# An antibody Fv against a Caballeronia bacteriophage protein

Our target was a bacteriophage protein from Caballeronia, possibly a single domain of it: MKPNDPFPTGSYELRLTDADLAHLRIVIPDEVRDRNRVLPLAYWRRRVMQILETRHLVPAQLAVASALLAQIDSAVETETPLAKAS

Our starting binder was this antibody Fv: VH: QVQLVQSGAEVKKPGASVKVSCKGSGYNFSGYDIHWVRQAPGQRLEWIGEIFPLFGEIKYNQKFKGRVTLTVDISASTAYMELSSLRSEDTAVYYCARGSEGYADVLDIWGQGTLVTVSS VL: DVVMTQSPLSLPVTPGEPASISCRSSQSLLAYYRSGNLNWYLQKPGQSPQLLIYGLSKRASGVPDRFSGSGSGTDFTLKISRVEAEDVGVYYCMQSSFGLITFGQGTKVEIK

Predicted complex (target, then binder):
């Protein structure tokens, strides 16, 4: 739970956030390695960012989310965006 | 070759609507965000909104909400932007652009632009 | 909305000389979980914009290493170490934090 939260999120929200992060921890490593992925790394980044932006995360959950972003960022370094004028 | 090709220039009267198309080729169209950005003469680039084709998820710039509609036809690999109740200040070049592989908000491929002129 | 302010708006340069373009945001773009949502685009005469720098300092594919981006918080800079004739055009900074995209006014770089 975050410091100074006078109404800490209930165990239900904590479990939902853990379940979402657990799912992403399984999927994201596979998507990062798959150059033929159907959904781009940008989609998976958006999924992690949605959690970070809309949920109250405890420090352990923040660490998981940050690690997932780092994995995505590392993969993106090898797949540089195009610079193409029309 | 990854590219976005837009429909041709349009001349419209105030109060009319315009629908600009943007056809993507050379990549999995449904999996990448499409953004719309306009540039009035001598003005800065202005973001209109974005759509994620596969799930139809849309975000609009609040300035245009109520006048702009973003749609896609996945089978035609084409995105559309429709702007209604046109005013002279809507005269601009309208661009579509694709979000990159790693970042949906990094616009790595741009269409050639579509000039929309609104005049009485 | 986050307002992006560029300086200068017009930048005449001599080929071979360095150039520097400033971009400032009306609120901090720094987020704990992101390295920065600040990008630079170049619009060459008669062309669509093209991506130059993304993620504050990363060059897009094919962009020469004479281009570099830096900054943090509200203050960002694009540098060209030695300007070439092909670098003329209008440079835009762009932020994409907070679910919205806004561009700076543009900086017109031209050979004097």
């Amino acid at each position: 739970m975050k410091p100074n939260d006078p109404f800490p999120t209930g165990s239900y929200e904590l479990r939902l956030t853990d379940a979402d992060l657990a799912h992403l921890r399984i999927v994201i490593p596979d998507e990062v390695r798959d150059r033929n992925r159907v959904l781009p790394l940008a989609y998976w980044r958006r999924r992690v960012m949605q959690i970070l932006e809309t949920r109250h995360l405890v420090p352990a959950q923040l660490a998981v989310a940050s690690a997932l972003l780092a994995q995505i960022d590392s993969a993106v370094e090898t797949e540089t965006p195009l610079a193409k004028a029309s | 070759q990854v590219q976005l090709v837009q429909s041709g220039a349009e001349v419209k009267k105030p109060g009319a609507s315009v629908k600009v198309s943007c056809k993507g080729s050379g990549y999995n169209f449904s999996g990448y965000d499409i953004h719309w950005v306009r540039q009035a003469p001598g003005q800065r680039l202005e973001w209109i909104g974005e759509i994620f084709p596969l799930f139809g998820e849309i975000k609009y710039n609040q300035k245009f909400k109520g006048r702009v509609t973003l749609t896609v036809d996945i089978s035609a690999s084409t995105a559309y932007m429709e702007l209604s109740s046109l005013r002279s200040e809507d005269t601009a070049v309208y661009y579509c652009a694709r979000g990159s592989e790693g970042y949906a908000d990094v616009l790595d491929i741009w269409g050639q632009g579509t000039l929309v002129t609104v005049s009485s | 909305d986050v307002v992006m302010t560029q300086s200068p708006l017009s930048l005449p340069v001599t080929p071979g000389e360095p150039a520097s373009i400033s971009c400032r945001s009306s609120q901090s773009l720094l987020a704990y979980y992101r390295s920065g949502n600040l990008n630079w685009y170049l619009q060459k005469p008669g062309q669509s914009p093209q991506l130059l720098i993304y993620g504050l300092s990363k060059r897009a594919s094919g962009v020469p290493d004479r281009f570099s981006g830096s900054g943090s918080g509200t203050d960002f800079t694009l540098k060209i170490s030695r300007v070439e004739a092909e670098d003329v055009g209008v440079y835009y900074c762009m932020q994409s934090s907070f679910g919205l995209i806004t561009f700076g006014q543009g900086t017109k770089v031209e050979i004097k």

The site was mostly helical, taking in the target's stretch from L41 to E53, the loop before it, and residues around V76 and E79. Numbering runs sequentially along each chain.

All the structures were modeled, so please take every effect on binding as a prediction rather than a measurement. Each design added a mutation to the parent sequence, meaning the best one so far, and only improvements were carried forward.

## The CDR-H3 and CDR-L1 loops

With heavy-chain G102Y, the binder was expected to bind far more tightly. The glycine had offered only a backbone hydrogen bond to target R45. As the pose shifted, the tyrosine settled against target L41, V76, E79, T80 and L82, hydrogen bonding to E79 and the backbone of T80. Its ring probably covered nonpolar surface that glycine could not reach. This design became the parent sequence.

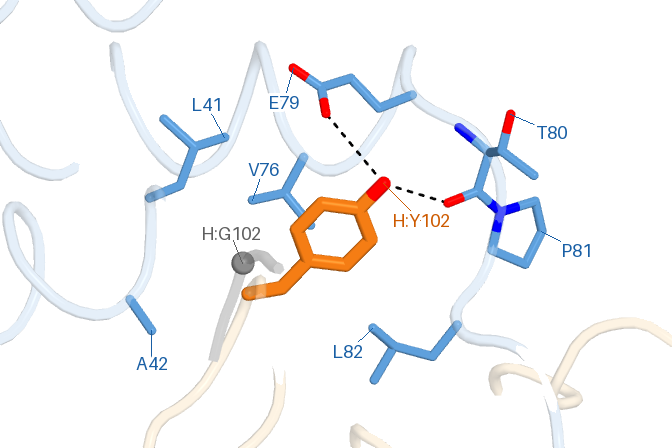
Heavy-chain G102Y is shown with the old residue in gray, the new in orange, and target residues including L41, V76 and E79 in blue. Only one of the repeated predictions is pictured each time, with dashes for its possible hydrogen bonds; some don't hold up in repeat predictions, and the text doesn't count them.

In CDR-L1, light-chain A31L kept predicted binding steady. Neither alanine nor leucine made lasting contact with the target, so the larger side chain apparently had nothing to bury itself against.

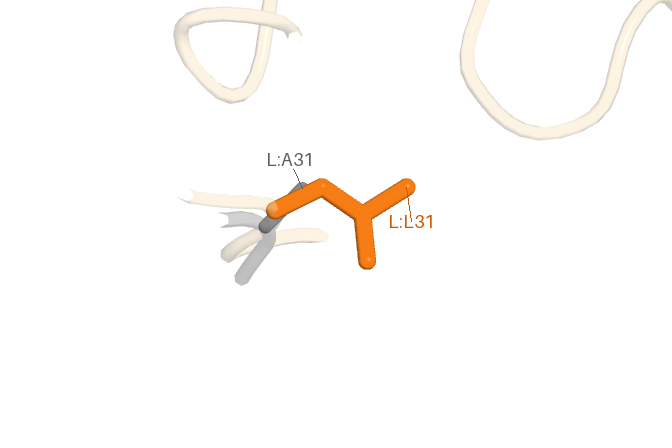
Light-chain A31L appears with no target residue close enough to draw.

After heavy-chain Y102L, affinity was predicted to fall sharply. Leucine still touched target V76, E79 and L82, but it lost L41, T80 and the tyrosine's hydrogen bonds. Being hydrophobic seemed insufficient here.

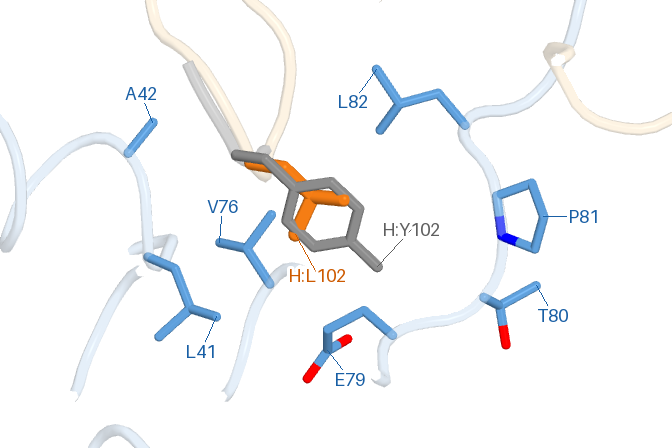
Heavy-chain Y102L is drawn among target L41, V76, E79, T80 and L82.

## The CDR-H1 and CDR-H2 loops

The binder bearing heavy-chain N28D was computed to stick about as well as the parent sequence. The asparagine had hydrogen bonded to the backbone of target V38, whereas the aspartate, in a shifted pose, found no regular partner. That bond probably contributed little.

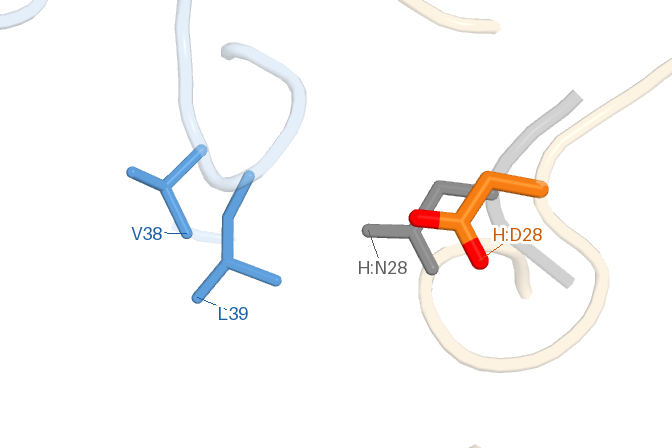
Heavy-chain N28D is shown near target V38 and L39.

Given heavy-chain D33F, the variant was expected to surpass the parent sequence in binding. The aspartate had formed a salt bridge with target R46, while the phenylalanine lay against both Y43 and R46. The pose moved too, bringing heavy-chain F52 and F55 onto target L39.

Why might giving up a salt bridge help? An aromatic ring can rest against a tyrosine or the flat face of an arginine, and it is much easier to strip of water than a carboxylate. Target R46 also had acidic partners in heavy-chain E50 and D105, which may have made the aspartate dispensable. D33F joined G102Y in the parent sequence.

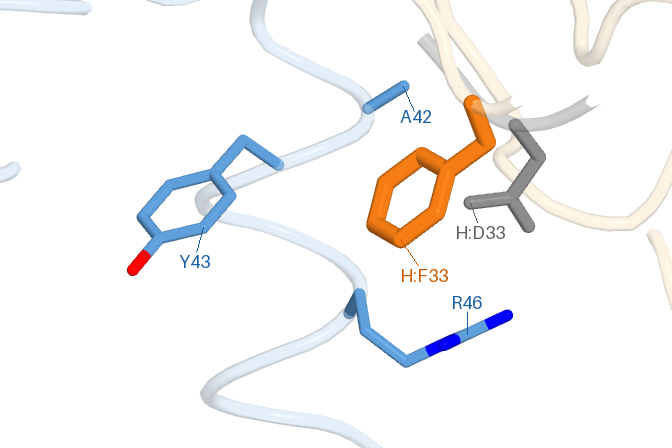
Heavy-chain D33F appears beside target A42, Y43 and R46.

With heavy-chain L54K, the binder was expected to bind about as tightly as before. Leucine had only grazed target L39, and lysine leaned on it more fully, presumably through its long hydrocarbon stem. That contact appeared too marginal to matter.

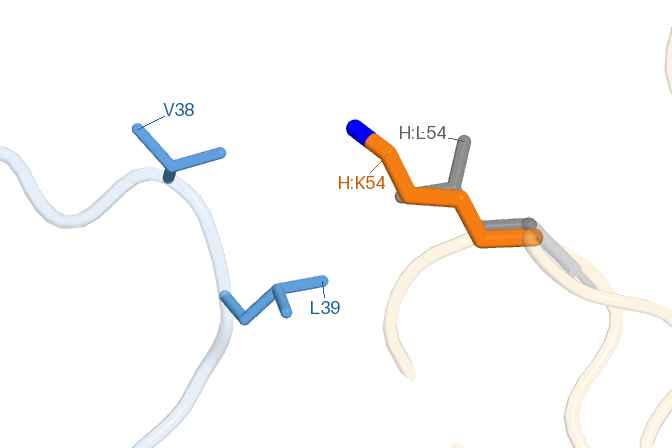
Heavy-chain L54K is drawn with target V38 and L39.

Back in CDR-H1, heavy-chain F33W left modeled binding about level. Tryptophan preserved the contacts with target Y43 and R46 and also reached A42. The smaller ring seemed to do the useful work already, so phenylalanine stayed.

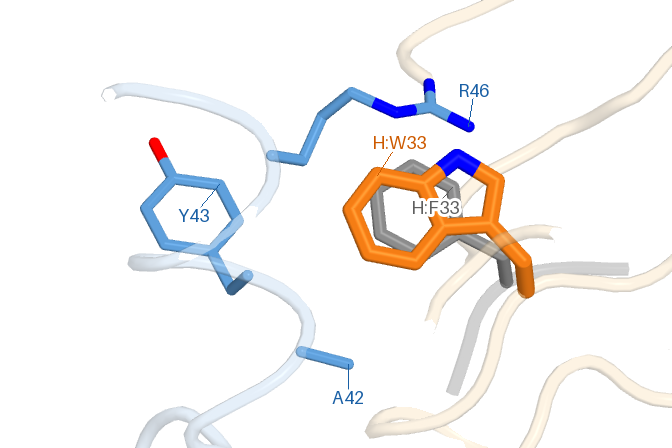
Heavy-chain F33W is shown alongside target A42, Y43 and R46.

## The middle of CDR-H3

Following heavy-chain A104L, affinity was predicted to drop steeply. Both alanine and leucine rested on target R46, while elsewhere the backbone of light-chain F98 lost its hydrogen bond to target E53 and heavy-chain E101 gained interactions. Leucine may have crowded a tight space, but the contacts did not explain so large a loss.

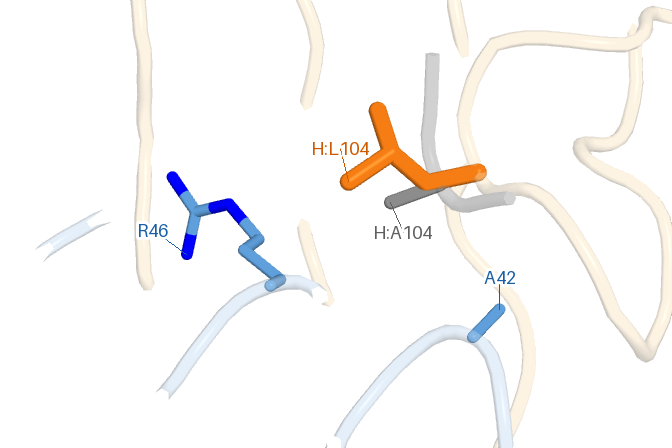
Heavy-chain A104L appears next to target A42 and R46.

The binder carrying heavy-chain Y103W was modeled as holding the target less well than the parent sequence. Tryptophan met target R45 and V76, just as tyrosine had, so the contacts offered no clear cause. Perhaps the broader ring fitted less comfortably between them.

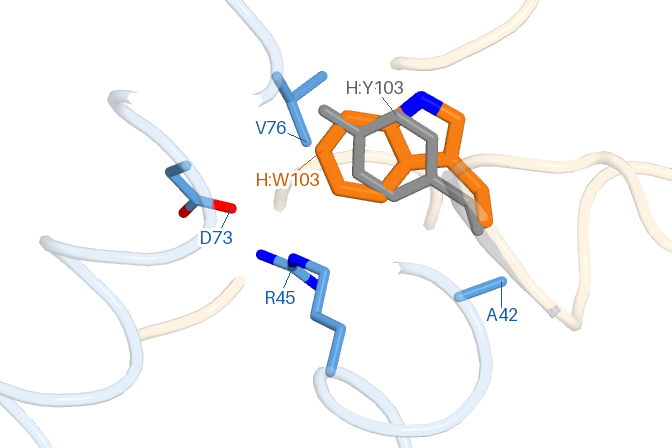
Heavy-chain Y103W is drawn with target R45, D73 and V76.

Given heavy-chain Y103F, the variant was expected to roughly equal the parent sequence in binding. Phenylalanine also sat against target R45 and V76. Alongside the tryptophan result, this suggested that ring size counted for more than the hydroxyl. The parent sequence kept its tyrosine.

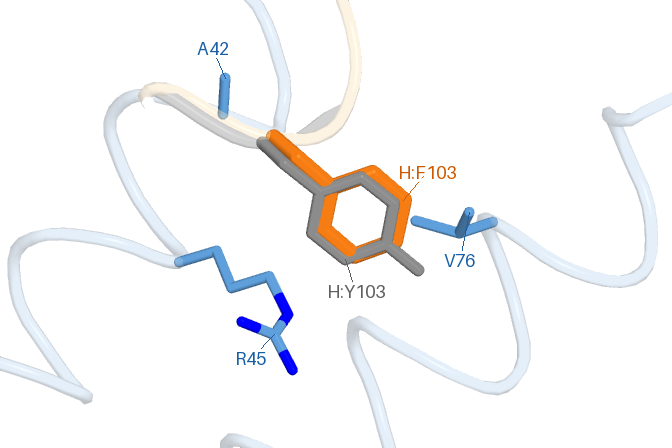
Heavy-chain Y103F is shown with target A42, R45 and V76.

With heavy-chain Y102N, the binder was expected to bind less tightly. In the parent sequence, the tyrosine covered target L41, V76, E79 and T80 and hydrogen bonded to E79. Asparagine retained only V76, and heavy-chain F33 and A104 lost touch with target Y43 and R46, respectively. An amide can form hydrogen bonds, but this one probably lacked the reach.

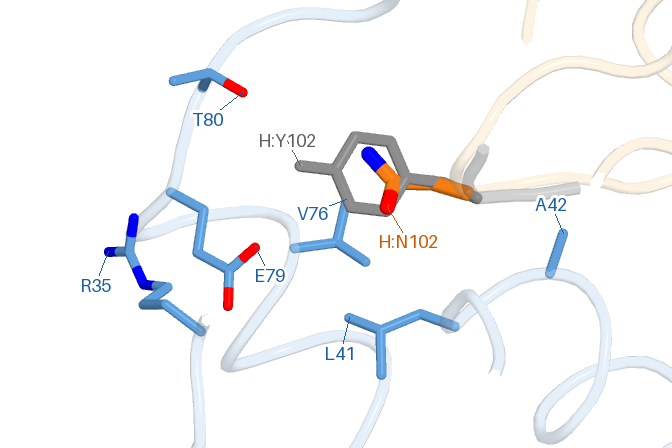
Heavy-chain Y102N appears among target L41, V76, E79 and T80.

At the same position, heavy-chain Y102R lowered predicted binding greatly. In a shifted pose, arginine formed a salt bridge with target E79, hydrogen bonded to the backbone of T80, and touched V76 and L82. However, it no longer lay against L41 or T80. Length and a complementary charge apparently could not replace the ring, perhaps because partly burying a charge is costly.

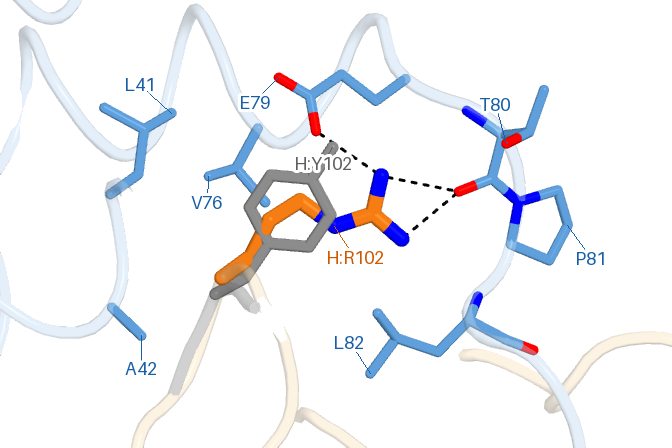
Heavy-chain Y102R is drawn near target L41, V76, E79, T80 and L82.

## The tyrosines of CDR-L1 and CDR-H3

After light-chain Y33H, affinity was predicted to stay about where it was. Tyrosine had lain along target M49, L52 and E53, whereas histidine touched S66 instead. Exchanging those partners at no evident cost suggested that this part of the interface was tolerant.

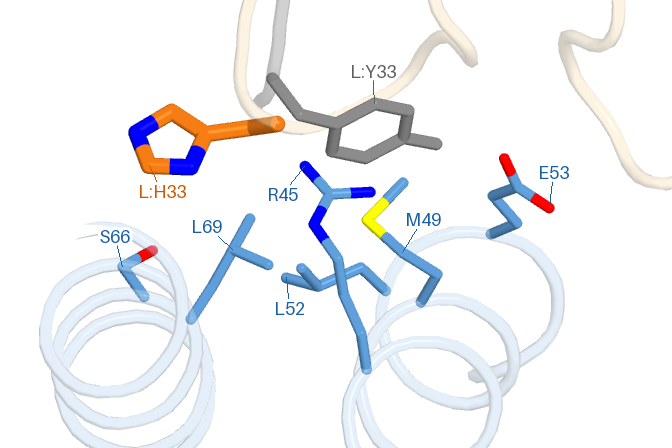
Light-chain Y33H is shown with target M49, L52, E53 and S66.

The binder bearing heavy-chain Y102L, this time in a sequence containing D33F, was computed to stick far worse than the parent sequence. The pose shifted, and leucine held on to target V76 alone, giving up L41, T80 and the hydrogen bond to E79. New contacts between other binder residues and target L82 apparently failed to compensate.

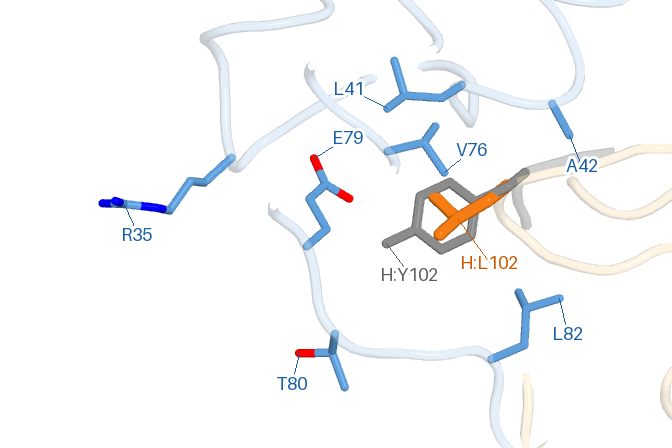
Heavy-chain Y102L appears with target L41, V76, E79, T80 and L82.

Given light-chain Y32W, the variant was expected to bind about on a par with the parent sequence. Tyrosine had touched target L52, and tryptophan extended that footprint to S66 and L69. The added contacts may have been too shallow to help, and the mutation was not kept.

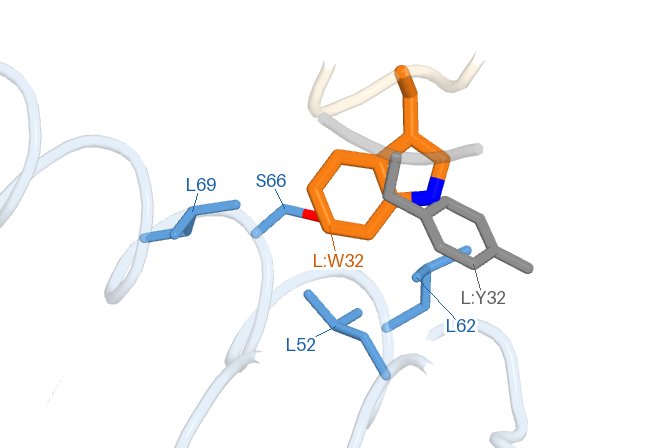
Light-chain Y32W is drawn beside target L52, L62, S66 and L69.

## The whole interface

The best design carried heavy-chain G102Y and D33F, and it was predicted to bind far better than the starting antibody, with a confidently modeled interface.

Its sequence was: VH: QVQLVQSGAEVKKPGASVKVSCKGSGYNFSGYFIHWVRQAPGQRLEWIGEIFPLFGEIKYNQKFKGRVTLTVDISASTAYMELSSLRSEDTAVYYCARGSEYYADVLDIWGQGTLVTVSS VL: DVVMTQSPLSLPVTPGEPASISCRSSQSLLAYYRSGNLNWYLQKPGQSPQLLIYGLSKRASGVPDRFSGSGSGTDFTLKISRVEAEDVGVYYCMQSSFGLITFGQGTKVEIK

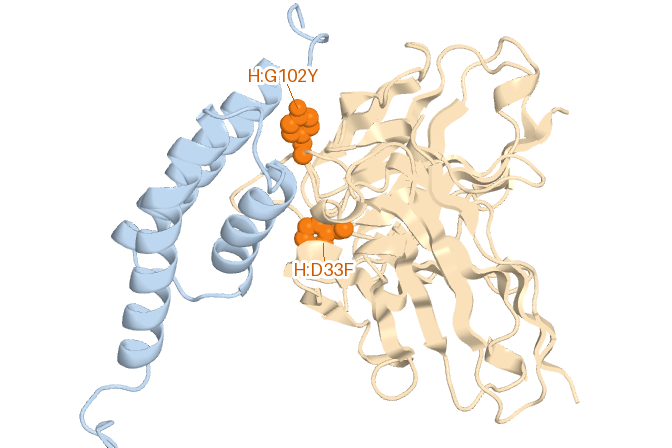
The whole complex is shown with the target in pale blue, the binder in pale orange, and heavy-chain D33F and G102Y as orange spheres.

So what did this target want? Above all, the predictions favored tyrosine at heavy-chain 102, where it covered target L41 and V76 and hydrogen bonded to E79. They also favored phenylalanine or tryptophan at heavy-chain 33, against target Y43 and R46, and tyrosine or phenylalanine at heavy-chain 103, against target R45 and V76. Heavy-chain 104 did better as a small alanine.

Around these, heavy-chain F52 and F55 covered target L39 and Y43, and heavy-chain E50 and D105 paired with target R46, although none of those was mutated. Heavy-chain 28 and 54 and light-chain 31 to 33 accepted the mutations tried without benefit.

The choices that the predictions argued against were all in the heavy chain: glycine, leucine, asparagine or arginine at 102, aspartate at 33, tryptophan at 103, and leucine at 104.